Side-chain choices for a nanobody against a bacterial DUF1841 protein

The chemical problem at this site is how to cover exposed hydrocarbon without stranding the polar groups around it. The target, a bacterial DUF1841 domain-containing protein, presents a mostly helical surface where leucine, isoleucine, valine, phenylalanine and methionine lie among charged and amide side chains. All structures and binding outcomes here are computational predictions, and none comes from an assay.

Target sequence: MKVNENLRNAIFEVIDNQINANDPVETAITLKRLMDEGYSEFEAKQFIGQALAVELFYVMKKKVPFNEARYIKNLKNLPKEPAET

Starting nanobody: EVQLLESGGGEVQPGGSLRLSCAASGFTVDEVLMSWYRQAPGKQREWVSIIVSDEVTFYAESVKGRFTISRDNAKNTLYLQMSSLRAEDTAVYYCARLKEDRPSEIFYGYLDYWGQGTLVTVKP

This is the structural model for those sequences.
């Protein structure tokens, strides 16, 4: 049976772990910024999750390391769609 | 034909260790997202861990530092090493896969195959 919500919950827990560890520091900063801009916490985490998904995709499909610099750049540009460059 | 077969469950004392295995066939485990989930009686299924590569792994906060996800690509097998087990870890453990070709689909996709589960019981 399909369970779409379970994968999103896992990604949200990864984001929560980044915030709790303050690593990278930009995740918590971005969450606060997006909420200050008027997004709900849920919406802000969805945007952050999209940036995270870019890195997960490249690690899985392209067999490359997690690119923290790109992740951080994409976080800073949210809610703009994450870039691959 | 895709199949996932979990094994390694059993009864263990608090503080004990178990290693769960998930033998995969019909695909290679390093081509897709592989994950472990668990479900205690009467509770919702919850995420435990995900492996994206040998170097990129994530854990639910409740198991972080105690559980380790890994895989052996030559045996096409996913593992969950569990240590410092507690009563709240008692559950049926499932391995699962997600195969997506685009980043945007990872968040809104679904796990397309599940194993039958293996029961872990941590005695009081």
């Amino acid at each position: 049976m399909k369970v779409n919500e379970n994968l999103r919950n896992a990604i949200f827990e990864v984001i929560d772990n980044q915030i709790n560890a303050n690593d990278p520091v930009e995740t918590a900063i971005t969450l606060k910024r997006l909420m200050d801009e008027g997004y709900s916490e849920f919406e802000a985490k969805q945007f952050i999750g999209q940036a995270l998904a870019v890195e997960l995709f490249y690690v899985m499909k392209k067999k490359v390391p997690f690119n923290e610099a790109r992740y951080i750049k994409n976080l800073k540009n949210l809610p703009k769609e994450p870039a691959e460059t | 034909e895709v199949q996932l077969l979990e094994s390694g469950g059993g009864e263990v004392q608090p503080g004990g260790s178990l290693r769960l295995s998930c033998a995969a066939s019909g695909f290679t485990v390093d081509e897709v997202l592989m994950s472990w989930y668990r479900q205690a009686p009467g509770k919702q299924r919850e995420w435990v861990s995900i492996i994206v590569s040998d170097e990129v792994t994530f854990y639910a906060e409740s198991v972080k530092g105690r559980f380790t996800i890994s895989r052996d690509n030559a045996k096409n097998t996913l593992y969950l090493q569990m240590s410092s087990l507690r009563a709240e870890d008692t559950a049926v453990y499932y391995c699962a896969r997600l195969k997506e070709d685009r980043p945007s689909e990872i968040f809104y996709g679904y796990l397309d195959y599940w194993g039958q589960g293996t029961l872990v019981t941590v005695k009081p």

Numbering runs sequentially along each chain and follows no antibody scheme. The starting model uses all three binding loops (CDR1, CDR2 and CDR3) and part of the framework. Each mutant is built on the running best and compared with it.

1. Leu33→Trp in CDR1, with Leu111→Val in CDR3, is predicted to leave the nanobody less able to bind. Beforehand, Leu33 rests against target Met60, while Leu111 has no consistent partner. The mutant cannot be placed reliably on the target, so crowding by tryptophan is only a guess. The starting design stays.

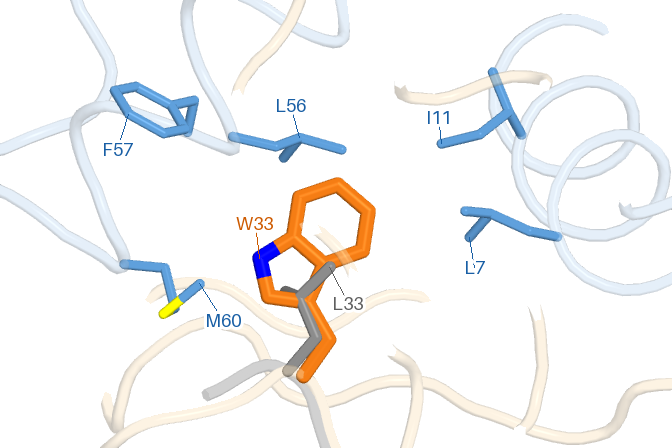
Leu33→Trp near target Leu56, Phe57 and Met60, with the old side chain gray, the new one orange and target residues blue. Only one of the repeated predictions is pictured each time, with dashes for its possible hydrogen bonds; some don't hold up in repeat predictions, and the text doesn't count them.

2. Taken on its own, Arg102→Ser in CDR3 appears to favor binding greatly in the model. Both side chains only graze target Phe57, so direct contacts don't explain the gain. Removing a long, positively charged side chain may help the loop settle. This mutant becomes the running best.

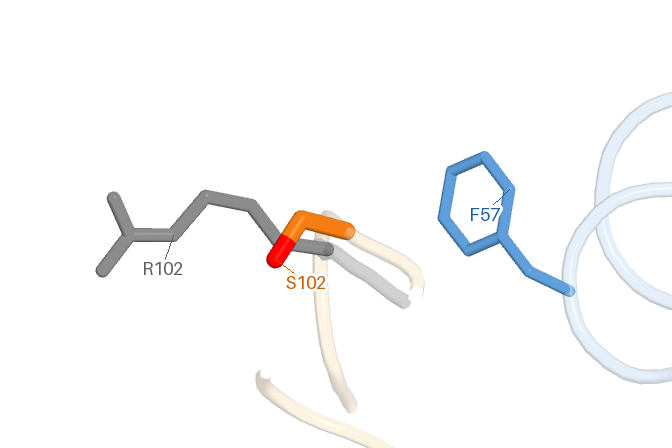
Arg102→Ser beside target Phe57.

3. Relative to the running best, Ser102→Ile with Pro103→Val in CDR3 sharply weakens the predicted association. Ser102 only brushes the target, but Pro103 lies against target Val54, Phe57 and Glu84. The mutant has no dependable binding geometry. Two adjacent beta-branched residues may distort a turn that proline supports, though their effects can't be separated. Neither is kept.

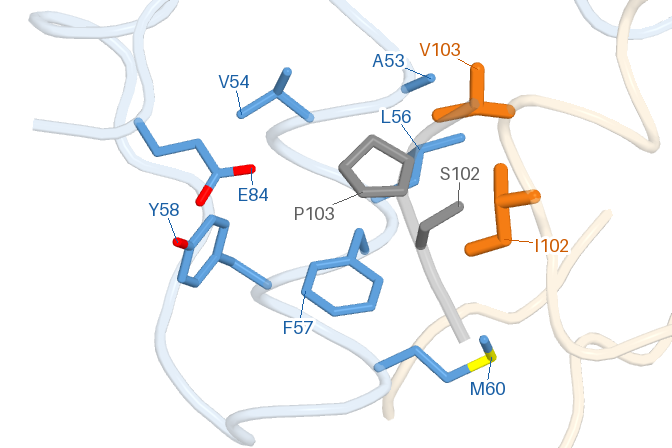
Ser102→Ile and Pro103→Val near target Val54, Phe57 and Glu84.

4. Val56→Leu in CDR2, with Phe107→Leu in CDR3, is expected to leave the nanobody better able to bind. Binder position 56 still meets target Val59. Leu107 keeps phenylalanine's contacts with target Arg8, Ile11, Gly49 and Gln50, though not Gln46, and binder Glu100 now packs against target Phe57 and Lys61. Better shape matching is plausible, but neither leucine can take sole credit. Both carry forward.

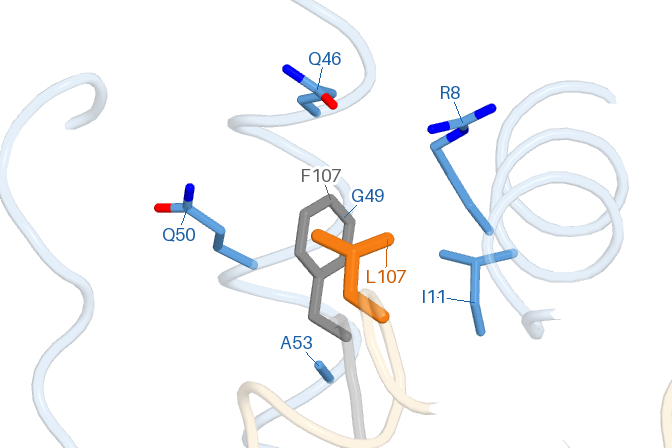
Phe107→Leu among target Arg8, Ile11, Gly49 and Gln50.

5. By itself, Ser53→Leu in CDR2 strongly disfavors modelled binding. Leucine turns a glancing contact with target Val59 into real packing, but framework Tyr37 and Arg45 lose target Glu5 and Val3, respectively. The added bulk may tilt the nanobody, gaining a local contact at the expense of distant ones. Ser53 stays.

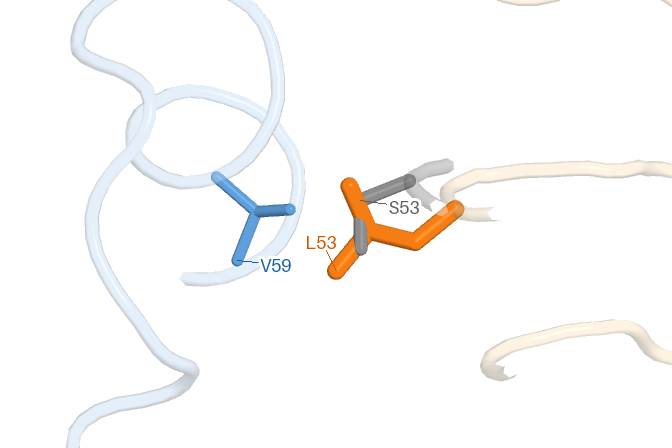
Ser53→Leu beside target Val59.

6. Compared with the running best, Asp101→Leu with Tyr108→Asn in CDR3 weakens the computed association. Position 101 skims target Phe57 either way. Tyr108's hydrogen bond to target Gln50 gives way to faint contacts with Asn6 and Arg8. Binder Glu100 gains a salt bridge to target Lys61 but loses its backbone hydrogen bond there and its packing against Phe57. Either mutation could be responsible, and both are dropped.

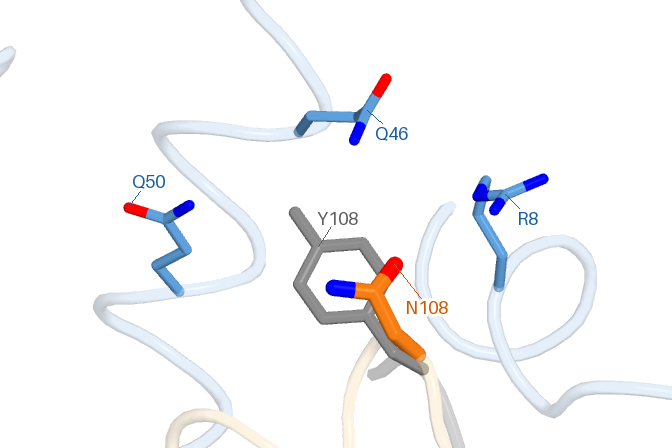
Tyr108→Asn near target Arg8, Gln46 and Gln50.

7. The Leu111→Val mutant is predicted to be far less able to bind. In the running best, this CDR3 leucine packs against target Glu5 and Leu7 and forms a backbone-to-backbone hydrogen bond with Glu5. Valine holds none of these steadily, and nearby binder contacts shift too. Being shorter and branched closer to the backbone, it probably spoils both reach and main-chain alignment. Leu111 stays.

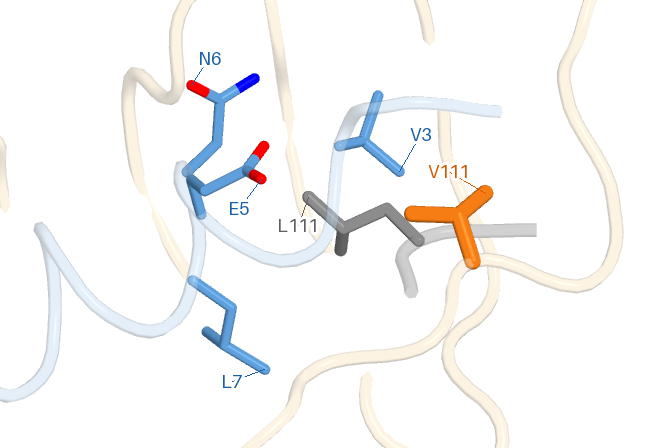
Leu111→Val beside target Val3, Glu5, Asn6 and Leu7.

8. On its own, Ile106→Leu in CDR3 appears to disfavor binding in the model. Isoleucine fits among target Ile11, Ala53, Leu56 and Phe57. Leucine misses Ile11, and binder Leu111 also loses target Leu7. Since the two side chains are isomers, the branch position seems to matter here. Ile106 is retained.

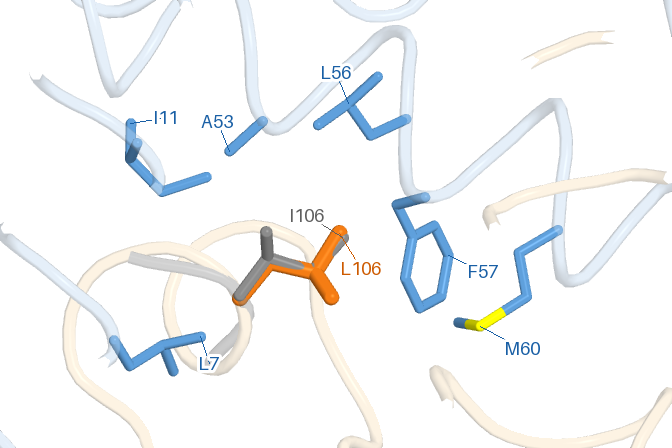
Ile106→Leu among target Ile11, Ala53, Leu56 and Phe57.

9. Against the running best, Glu100→Tyr with Pro103→Leu in CDR3 greatly weakens the predicted association. Tyrosine keeps target Phe57 and Met60 but loses Lys61, while leucine keeps target Val54 and Phe57 and adds Glu84. Farther away, binder Tyr37 slips from target Glu5 to Asn6, and binder Arg45 and Ile50 lose their packing. A reshaped loop may be shifting the whole nanobody. The pair is discarded.

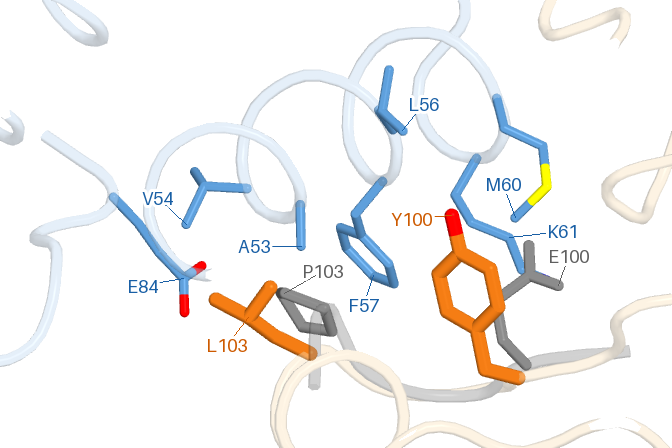
Glu100→Tyr and Pro103→Leu near target Val54, Phe57, Met60 and Lys61.

10. Tyr110→His in CDR3 is expected to leave the nanobody about as able to bind as before. Tyrosine lies along target Asn4, Asn6 and Glu5, whereas histidine hydrogen-bonds to Asn4. On this polar loop, the two kinds of interaction may be an even trade. The running best keeps Tyr110.

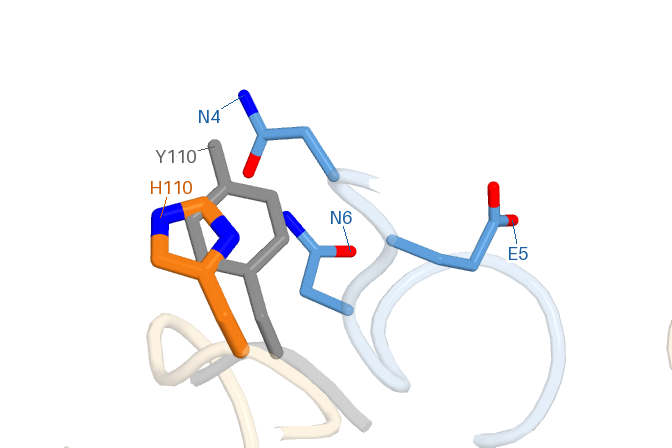
Tyr110→His beside target Asn4, Glu5 and Asn6.

11. Taken together, Phe58→Ile in CDR2 and Ile106→Asn in CDR3 strongly disfavor computed binding. Phe58 normally covers target Val14 and Leu56, next to the hydrophobic patch that binder Ile106 fills. No trustworthy arrangement emerges for the mutant. Burying an amide among nonpolar groups is usually costly, but losing the aromatic ring may also contribute. Neither mutation is kept.

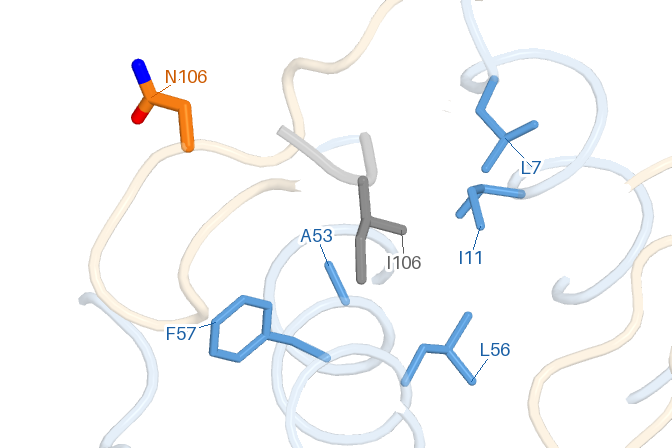
Ile106→Asn, overlaid on the earlier design's pose, near target Ile11, Ala53, Leu56 and Phe57.

12. Relative to the running best, Phe58→Leu with Ile106→Thr sharply weakens the modelled association. Leu58 still reaches target Val14 and Leu56, but Thr106 replaces isoleucine's close packing with light touches on target Leu7, Ala53 and Phe57. That points toward the smaller, more polar threonine, although the pairing prevents a firm assignment. Phe58 and Ile106 remain.

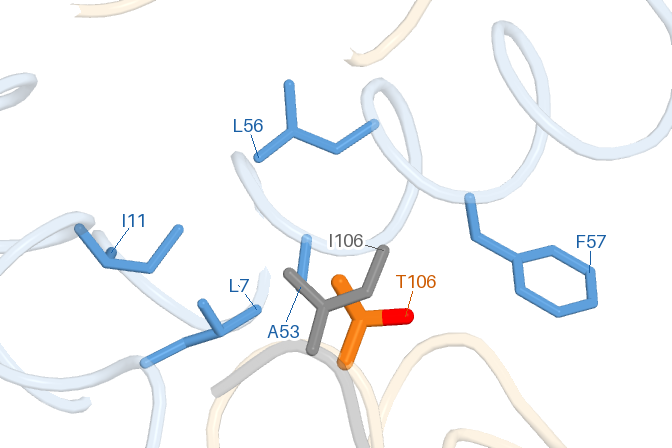
Ile106→Thr among target Leu7, Ile11, Ala53, Leu56 and Phe57.

13. Glu31→Asp in CDR1 is predicted to leave binding much as it is. Glutamate makes marginal contact with target Met60 and Lys61, and the aspartate mutant forms a backbone hydrogen bond to Lys61. That bond may simply replace one to water, with the charge unchanged. Glu31 stays.

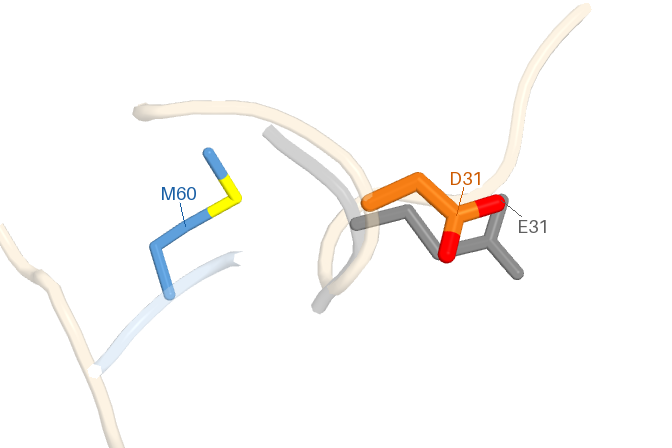
Glu31→Asp near target Met60.

14. Taken alone, Glu100→Pro in CDR3 appears to favor binding in the model. Proline keeps the packing against target Phe57 and Met60 while giving up both packing and a backbone hydrogen bond with Lys61. Its nonpolar ring may suit those hydrophobic partners and stiffen the loop. Losing Lys61 is therefore unlikely to explain mutant 9 by itself. Pro100 joins the running best.

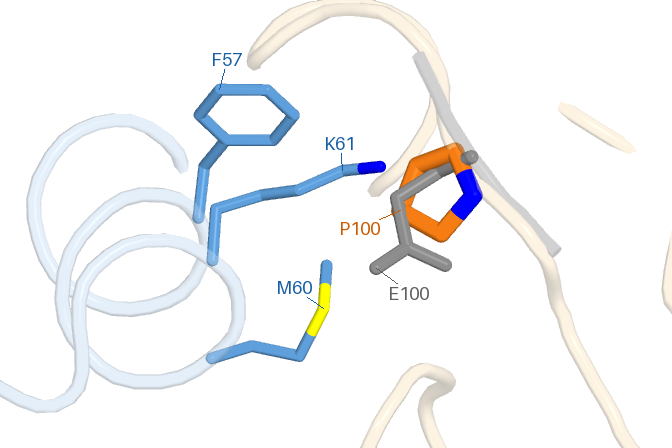
Glu100→Pro beside target Phe57, Met60 and Lys61.

15. Compared with the running best, Ile50→Trp in CDR2 weakens the predicted association. Isoleucine contacts target Leu7, whereas tryptophan reaches target Ala10, Ile11 and Leu56. Meanwhile binder Leu33 loses target Met60, and binder Leu107 loses target Arg8. The large ring may wedge the surfaces apart, outweighing the contacts gained. Ile50 stays.

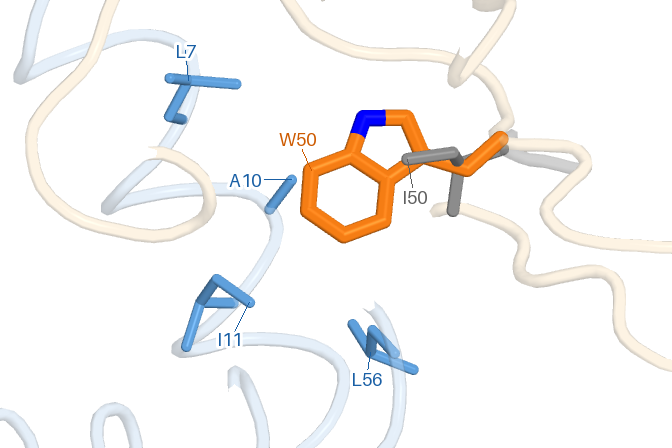
Ile50→Trp among target Leu7, Ala10, Ile11 and Leu56.

16. The Tyr108→Asn mutant is expected to bind about as well as the running best. This CDR3 position exchanges a hydrogen bond to target Gln50 for one to Arg8. That casts suspicion on Asp101→Leu in mutant 6, although position 100 differs between the two backgrounds. Tyr108 is retained.

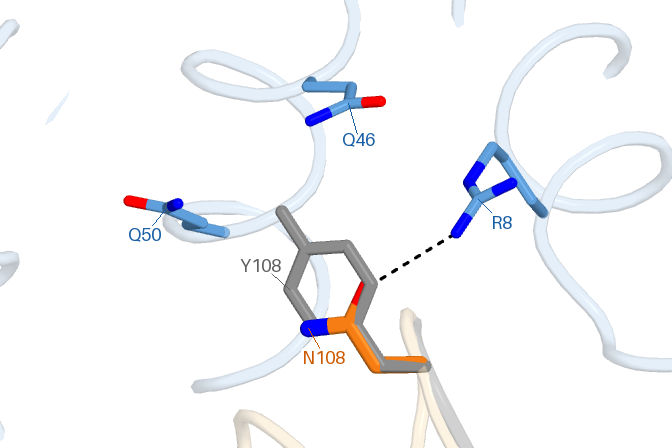
Tyr108→Asn with target Arg8, Gln46 and Gln50.

17. On its own, Asp30→Gln in CDR1 appears binding-neutral in the model. Both versions make a backbone hydrogen bond to target Lys63, which presumably depends little on the binder's side chain. Asp30 stays.

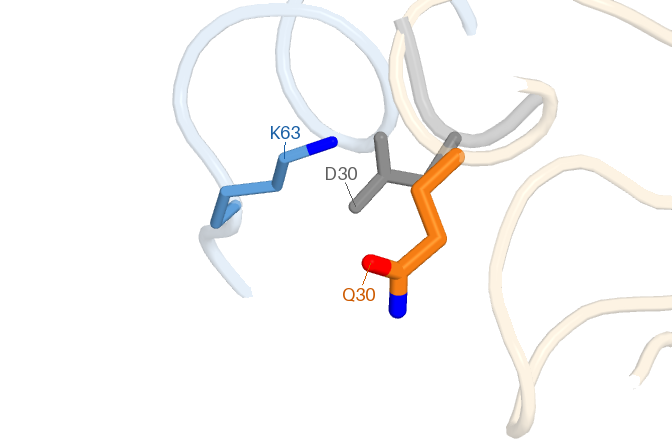
Asp30→Gln beside target Lys63.

The best design overall is mutant 14, which carries Val56→Leu, Glu100→Pro, Arg102→Ser and Phe107→Leu. It is predicted to bind far better than the start, and its interface is modelled with confidence.

Final sequence: EVQLLESGGGEVQPGGSLRLSCAASGFTVDEVLMSWYRQAPGKQREWVSIIVSDELTFYAESVKGRFTISRDNAKNTLYLQMSSLRAEDTAVYYCARLKPDSPSEILYGYLDYWGQGTLVTVKP

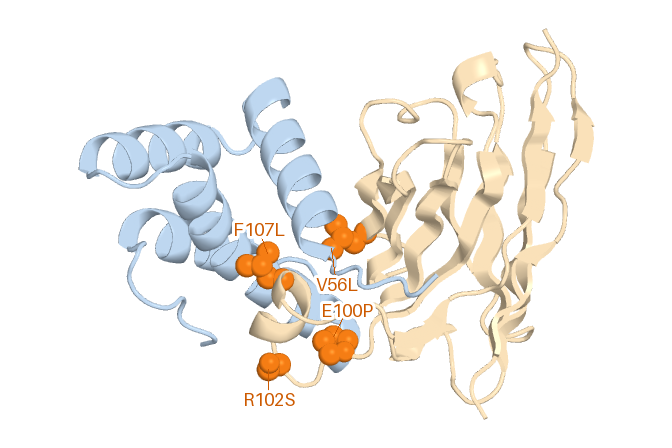
The final complex, with the target pale blue, the nanobody pale orange and side chains that differ from the start as orange spheres.

The predictions favor a closely fitted hydrophobic face. In CDR3, that means Ile106 among target Ile11, Ala53, Leu56 and Phe57, with Leu107 alongside, prolines at 100 and 103 against target Phe57, and Leu111 holding target Glu5. Binder Leu33, Ile50, Val52, Leu56 and Phe58 extend the nonpolar cover, supported by framework Tyr37, Trp47 and Trp114. Small serines are preferred at binder positions 53 and 102, while 30, 31, 108 and 110 tolerate the polar alternatives tried.

The models argue against extra bulk at binder positions 50 and 53, a shorter side chain at 111, and altered branching at 106. Paired mutations also caution, less directly, against polarity at 106 and against replacing Pro103. A new local contact is a poor guide here unless the rest of the interface stays seated.